Researcher: What is the target, and where does the binder sit?

Modeller: It is a putative pterin-4-alpha-carbinolamine dehydratase from Actinomycetota. A nanobody meets it near the N-terminus, across a helix and a neighbouring strand. Every structure and outcome here is computed, and none is measured.

Researcher: The target sequence is MPELLSDEEKGKALGRLQDWRLVEGSFERTLELADFPQAIQVVNRVAEIAESLDHHPDIDIRWRTLTFRCITHSVNGLTENDVTLAERIDGVLADAAAGQAASAG

The starting nanobody is QVQLVESGGGLVQAGGSLRLSCAASGSILNIELVGWYRQAPGKQRDFLAVISSEGSAKYADSVKGRFTISRDNAKNTAYLQMNSLKVEDTAVYYCAAEFDVNGTLYYWGQGTQVTVSS

Numbering is sequential along each chain, with no antibody scheme. What touches what?

Modeller: On the target's helix, the binder's Leu33 and Val50 meet Asp7, Lys58 meets Glu8, Tyr106 meets Leu14, and Glu98 forms a salt bridge with Lys10. The framework's Tyr37 and Phe47 cover the target's Gly11. On the strand, the target's Leu22 makes a backbone hydrogen bond with the binder's Leu105. Each round edits the incumbent, the best design so far, and is compared with it.

Researcher: Round one edits the binder with L33W/V50E/E98L/Y106I. What happens?

Modeller: It comes out far behind in the prediction, with no reliable placement. Leu98 cannot keep the salt bridge to the target's Lys10, and Glu50 puts an acid where valine met the target's Asp7. Either could hurt, though the edits are not separated. The start remains the incumbent.

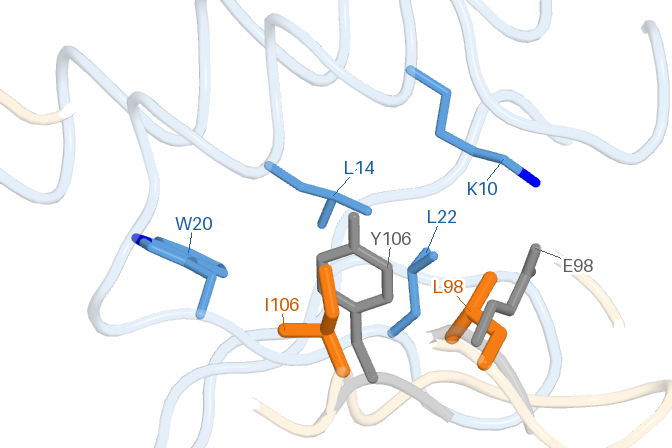
Y106I and E98L overlaid on the earlier pose near the target's Lys10, Leu14 and Leu22, with old side chains gray, new ones orange and target residues blue. Only one of the repeated predictions is pictured each time, with dashes for its possible hydrogen bonds; the discussion ignores those that don't recur across predictions.

Researcher: Round two is L33F/Y106S, in CDR1 and CDR3.

Modeller: The pair is predicted to bind more weakly and is dropped. Serine gives up the ring that lay against the target's Leu14, while phenylalanine adds bulk near its Asp7. The pose is uncertain, so the cause is too.

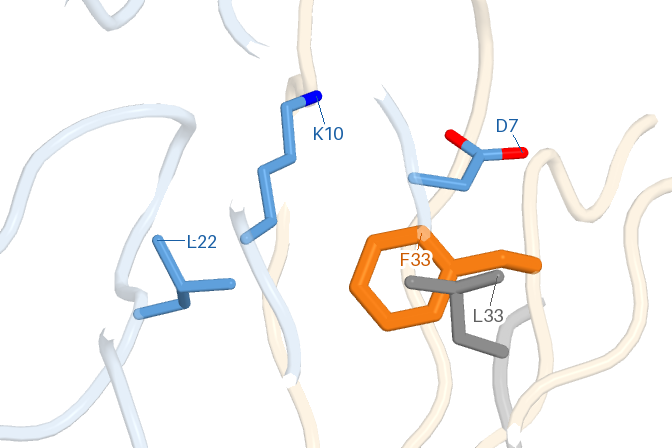
L33F with the target's Asp7, Lys10 and Leu22.

Researcher: What about Y59K/L105E in round three?

Modeller: That gives a predicted gain and becomes the incumbent. Position 59 in CDR2 only grazes the target's Glu8, before and after. Glu105 loses leucine's contact with the target's Val23 and its backbone bond to Leu22, but the binder's Tyr106 now bonds to Leu22, and Thr104 to the target's Gly25. I infer that CDR3 settles differently along the strand.

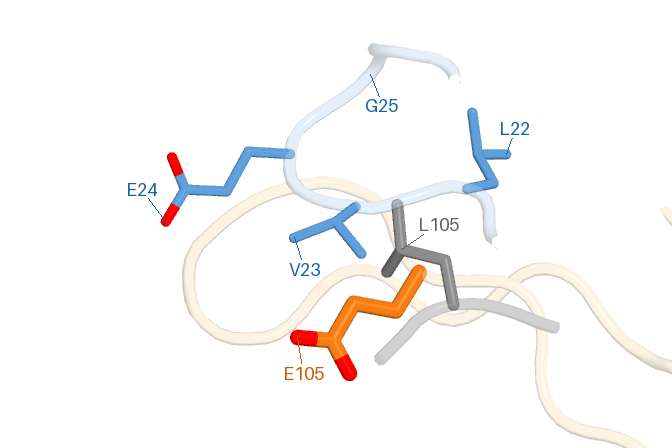
L105E beside the target's Leu22, Val23, Glu24 and Gly25.

Researcher: Round four brings E32L/L33F/S52T/Y106S.

Modeller: The predicted gain is large, and all four carry forward. Leu33 reached only the target's Asp7, whereas Phe33 also lies against Lys10, Gly11, Leu14 and Leu22. A flat ring suits a patch of leucines next to a glycine, which leaves room. Ser106 loses tyrosine's contact with Leu14 but keeps the backbone pairing with Leu22 and adds hydrogen bonds to the target's Arg21 and Leu22. Thr52 rests on the target's Glu8, and Leu32 removes an acid near Asp7.

L33F/Y106S lost in round two, so the pair's value seems to depend on the accompanying edits or those of round three.

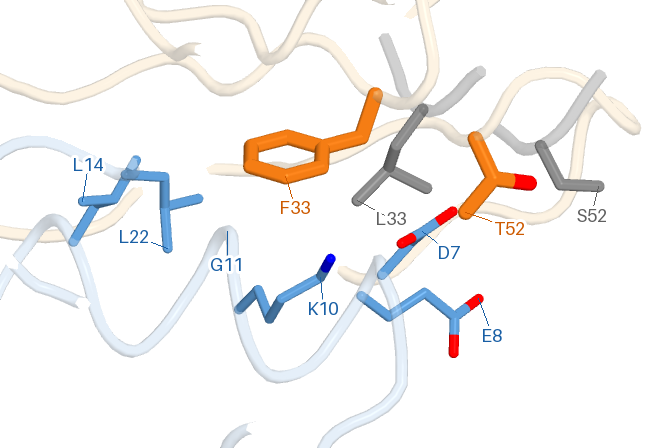
L33F and S52T with the target's Asp7, Glu8, Lys10, Gly11, Leu14 and Leu22.

Researcher: How does round five, L32F/A57Y, fare?

Modeller: It falls far behind in the prediction and is discarded. The new rings only brush the target's Asp7 and Glu8, respectively, as the smaller residues did. The contacts do not explain the loss.

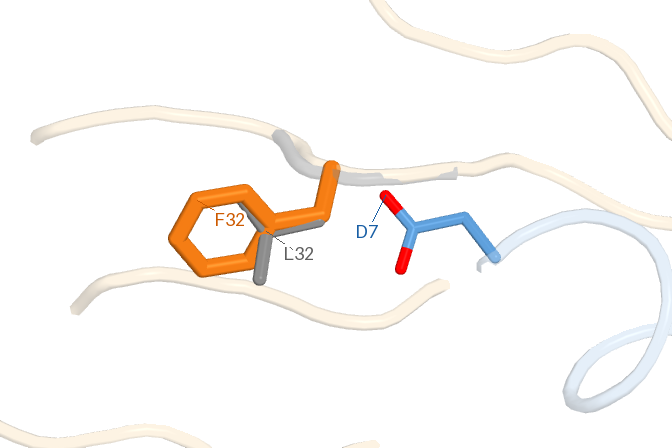
L32F near the target's Asp7.

Researcher: Round six is L32I/V50S/S56K/S106T.

Modeller: A large predicted loss, with no dependable pose, leaves the incumbent in place. In CDR2, Val50 touched the target's Glu8 and Ser56 hydrogen-bonded to it, and both are replaced. Threonine keeps a hydroxyl at 106, but its extra methyl might crowd the strand.

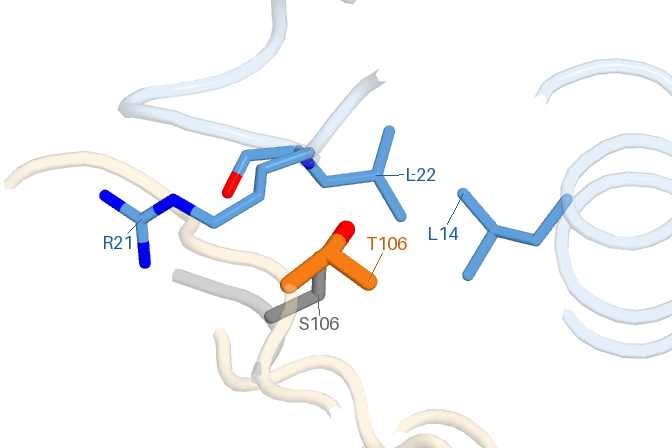
S106T overlaid on the earlier pose, with the target's Leu14, Arg21 and Leu22.

Researcher: And E105D/S106M, both in CDR3, for round seven?

Modeller: This variant is predicted to bind far more weakly and is set aside, its position unresolved. Glu105 had little contact to lose, so I suspect methionine, which lacks a hydroxyl for bonding to the backbone of the target's Leu22.

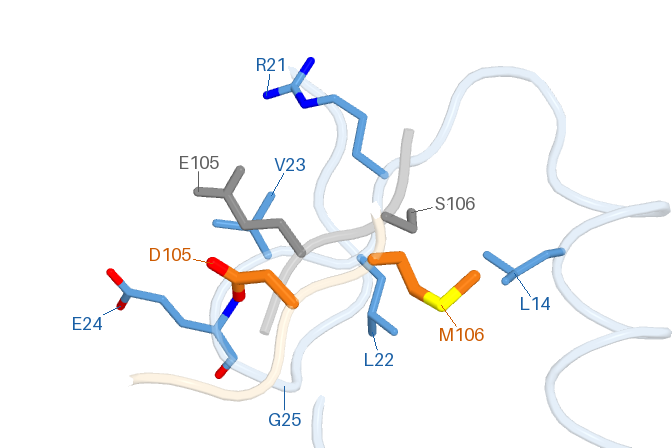
S106M and E105D with the target's Leu14 and its Arg21 to Gly25 stretch.

Researcher: Round eight tries F33H/A57R/K58R/E98K.

Modeller: The prediction puts it far behind, without a trustworthy pose, so the incumbent stays. Histidine makes the ring at 33 more polar, probably a poor match for the target's leucines. Lys98 places a positive charge where glutamate paired with the target's Lys10, and Arg58 retains one near its Lys12.

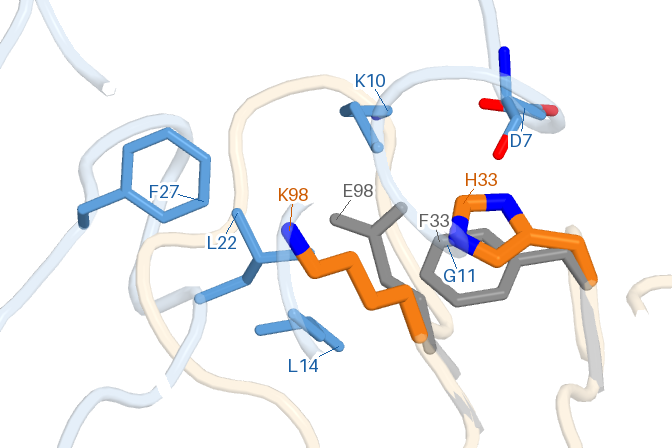
F33H and E98K overlaid on the earlier pose, with the target's Asp7, Lys10, Leu14 and Leu22.

Researcher: What does E105S/S106H do in round nine?

Modeller: It brings a large predicted loss and is not kept. Histidine can hydrogen-bond, but may not reproduce serine's short reach to the target's Leu22 backbone. With no settled pose and position 105 also changed, that is only an inference.

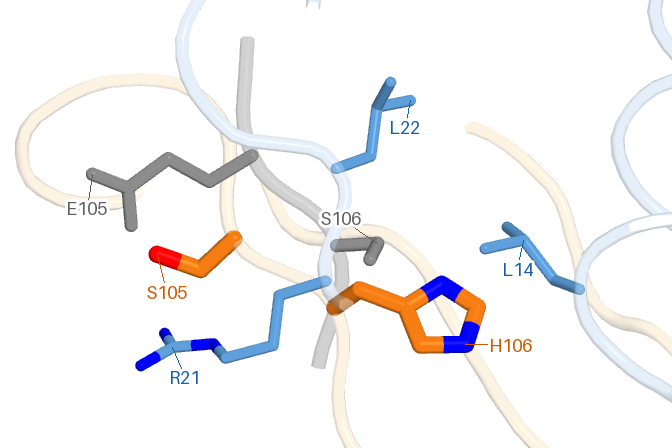
S106H and E105S near the target's Leu14, Arg21 and Leu22.

Researcher: Round ten is V50A/T52S/E105L/Y107W.

Modeller: It comes out far behind in the prediction, cannot be placed reliably, and is dropped. Trimming Val50 and Thr52 removes carbon that rested against the target's Glu8. Leu105 and Trp107 replace residues that only skimmed the strand, so their part is unclear.

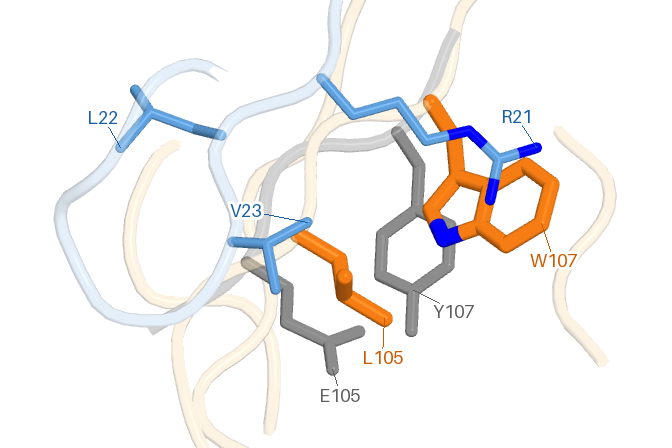
E105L and Y107W beside the target's Arg21, Leu22 and Val23.

Researcher: In round eleven, T104L/S106M?

Modeller: Predicted binding is far weaker, the pose is in doubt, and the incumbent holds. The binder's Thr104 paired with the target's Glu24 through the backbone, which leucine could in principle also do. Met106 is shared with round seven, adding suspicion without isolating it.

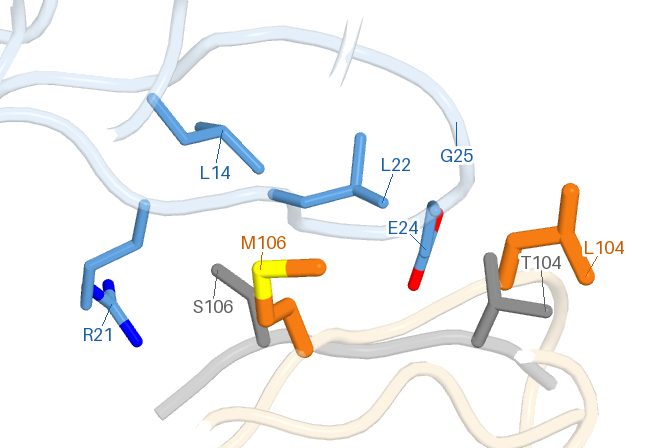
S106M and T104L with the target's Leu14, Arg21, Leu22, Glu24 and Gly25.

Researcher: Round twelve combines L32I/F33A/K58R/S106G.

Modeller: The result is a large predicted loss with no clear binding position, and nothing carries forward. Alanine cannot span the target's surface from Asp7 to Leu22 as Phe33 did. Glycine removes the hydroxyl at 106 and may loosen the backbone that paired with the strand.

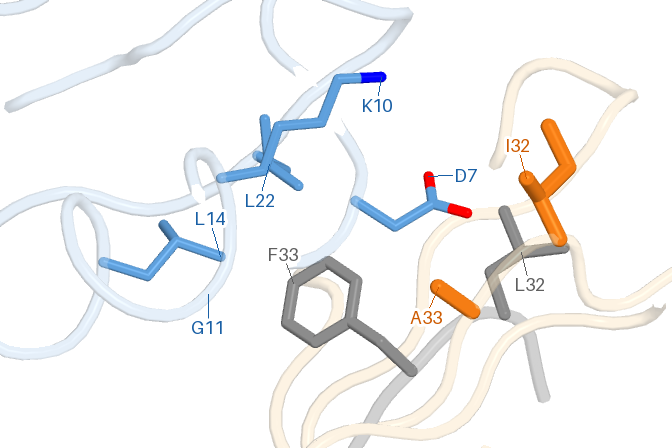
F33A and L32I with the target's Asp7, Lys10, Gly11, Leu14 and Leu22.

Researcher: How about S56R/S106L in round thirteen?

Modeller: They land far behind in the prediction and are discarded. The two serines hydrogen-bonded to the target's Glu8 and Leu22, respectively. Arginine might seem a good partner for Glu8, but could be too long here, and leucine has no polar group. No credible pose is available to check either idea.

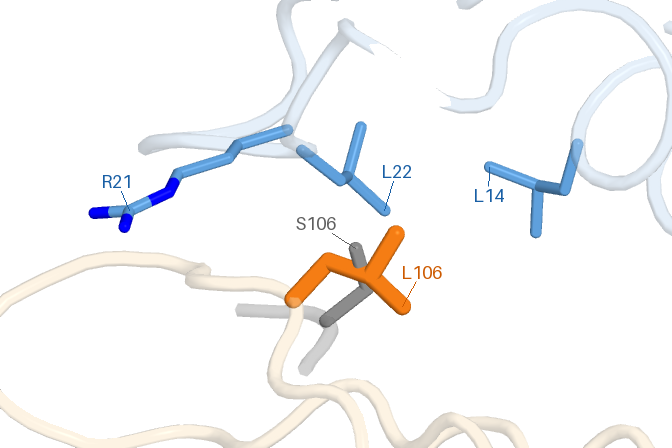
S106L near the target's Leu14, Arg21 and Leu22.

Researcher: Round fourteen is V50I/S56K/E105D/S106E.

Modeller: This design is expected to bind far more weakly, with its placement uncertain, so the incumbent stands. Isoleucine and lysine enlarge residues already touching the target's Glu8. Glutamate at 106 cannot donate a hydrogen bond to the target's backbone as serine's hydroxyl can. Any of these could contribute.

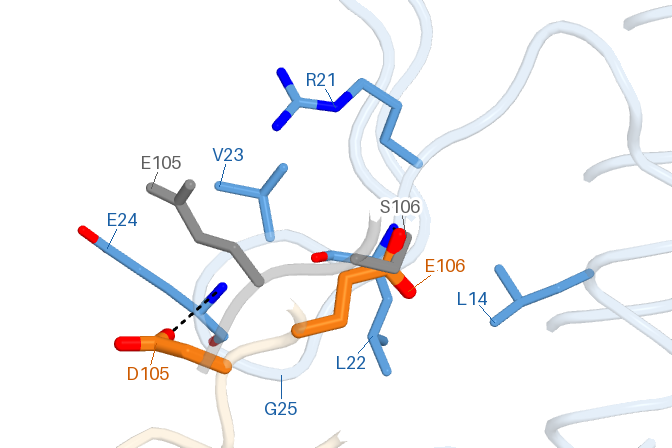
S106E and E105D with the target's Leu14 and its Arg21 to Gly25 stretch.

Researcher: Round fifteen has A57T/K58D/F99I/E105R.

Modeller: It comes out ahead in the prediction and becomes the incumbent. The binder's Lys58 sat near a like charge, the target's Lys12. Asp58 forms a salt bridge with that lysine and also touches Glu8. Thr57 and Arg105 remain marginal, and Ile99 makes no lasting contact, so the charge reversal at 58 is the likeliest reason, though it is not isolated. The gain comes despite the framework's Arg45 and Trp108 losing hydrogen bonds to the target's Gln18 and Trp20.

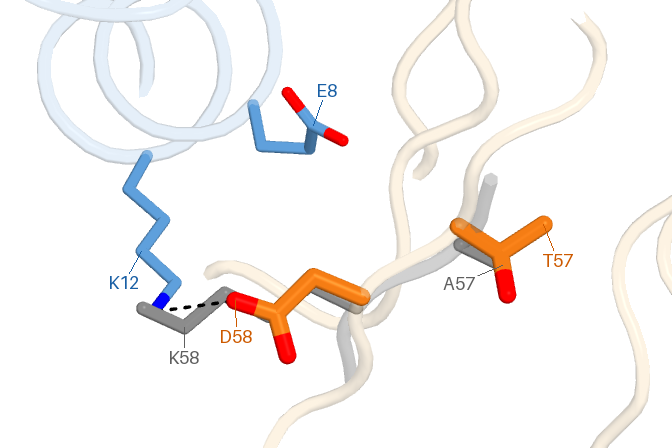
K58D and A57T with the target's Glu8 and Lys12.

Researcher: What follows from N30S/E54D/K59Y/N102R in round sixteen?

Modeller: The prediction is essentially unchanged, so the incumbent is retained. Positions 30 and 59 stay off the target, and 102 only grazes its Glu24. Asp54 no longer brings a like charge close to the target's Asp7, but the binder's Ser56 loses its bond to Glu8. Those effects may cancel.

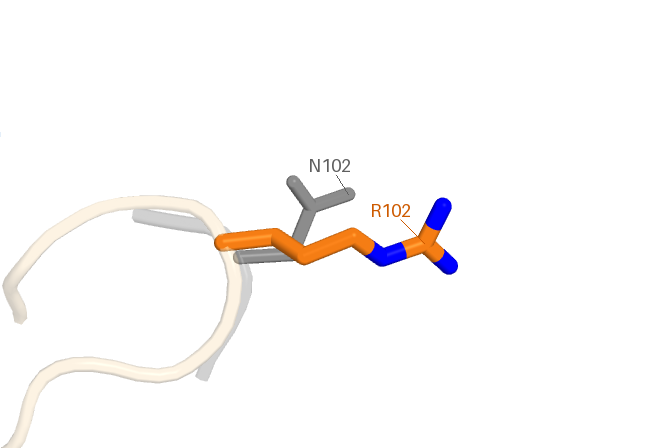
N102R, with no target residue close enough to be drawn.

Researcher: Round seventeen is F33I/T52A/G103S/R105G.

Modeller: It shows a large predicted loss and is not adopted. Ile33 keeps the target's Asp7 and Lys10 but no longer reaches Gly11, Leu14 or Leu22. Ala52 loses Glu8, and hydrogen bonds from the binder's Ser56 and Thr104 disappear. Gly105 stays marginal, and Ser103's new contact with the target's Glu24 apparently cannot compensate.

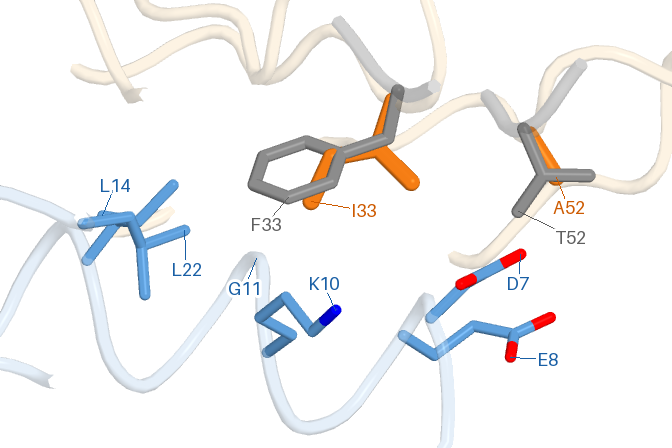
F33I and T52A with the target's Asp7, Glu8, Lys10, Gly11, Leu14 and Leu22.

Researcher: Which design is best overall?

Modeller: The one from round fifteen, which is predicted to bind far more tightly than the start and has a confidently modelled interface. It carries E32L/L33F/S52T/A57T/K58D/Y59K/F99I/L105R/Y106S.

Its sequence is QVQLVESGGGLVQAGGSLRLSCAASGSILNILFVGWYRQAPGKQRDFLAVITSEGSTDKADSVKGRFTISRDNAKNTAYLQMNSLKVEDTAVYYCAAEIDVNGTRSYWGQGTQVTVSS

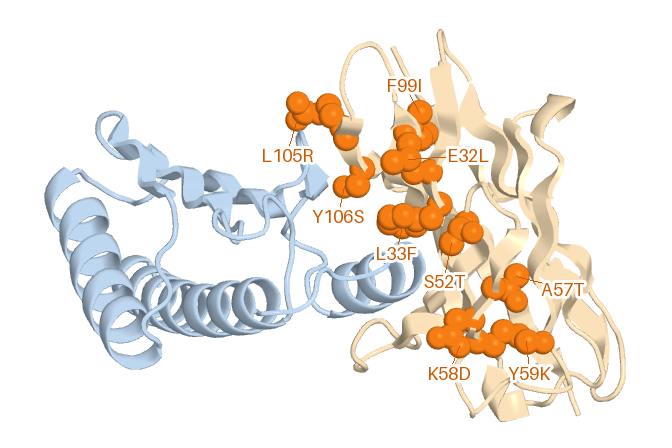
The whole final complex, target pale blue and binder pale orange, with side chains that differ from the start as orange spheres.

Researcher: So what does this target want from a binder?

Modeller: The predictions favor phenylalanine at binder position 33, covering the target's Gly11, Leu14 and Leu22, with the framework's Tyr37 and Phe47 also against the helix. They favor acids at 58 and 98, opposite the target's Lys12 and Lys10, and compact Val50, Thr52 and Ser56 around its Glu8. Along the strand, they favor serine at 106 bonding to the target's Leu22, with Thr104 pairing with Glu24. Position 105 accepts either charge.

They disfavor designs that shrink the ring at 33 or make it polar, remove the acid at 98, put long basic residues at 56, or replace Ser106 once it is established. Every round changes several residues, so these preferences hold as a combination, and the same edits can fare differently in another background.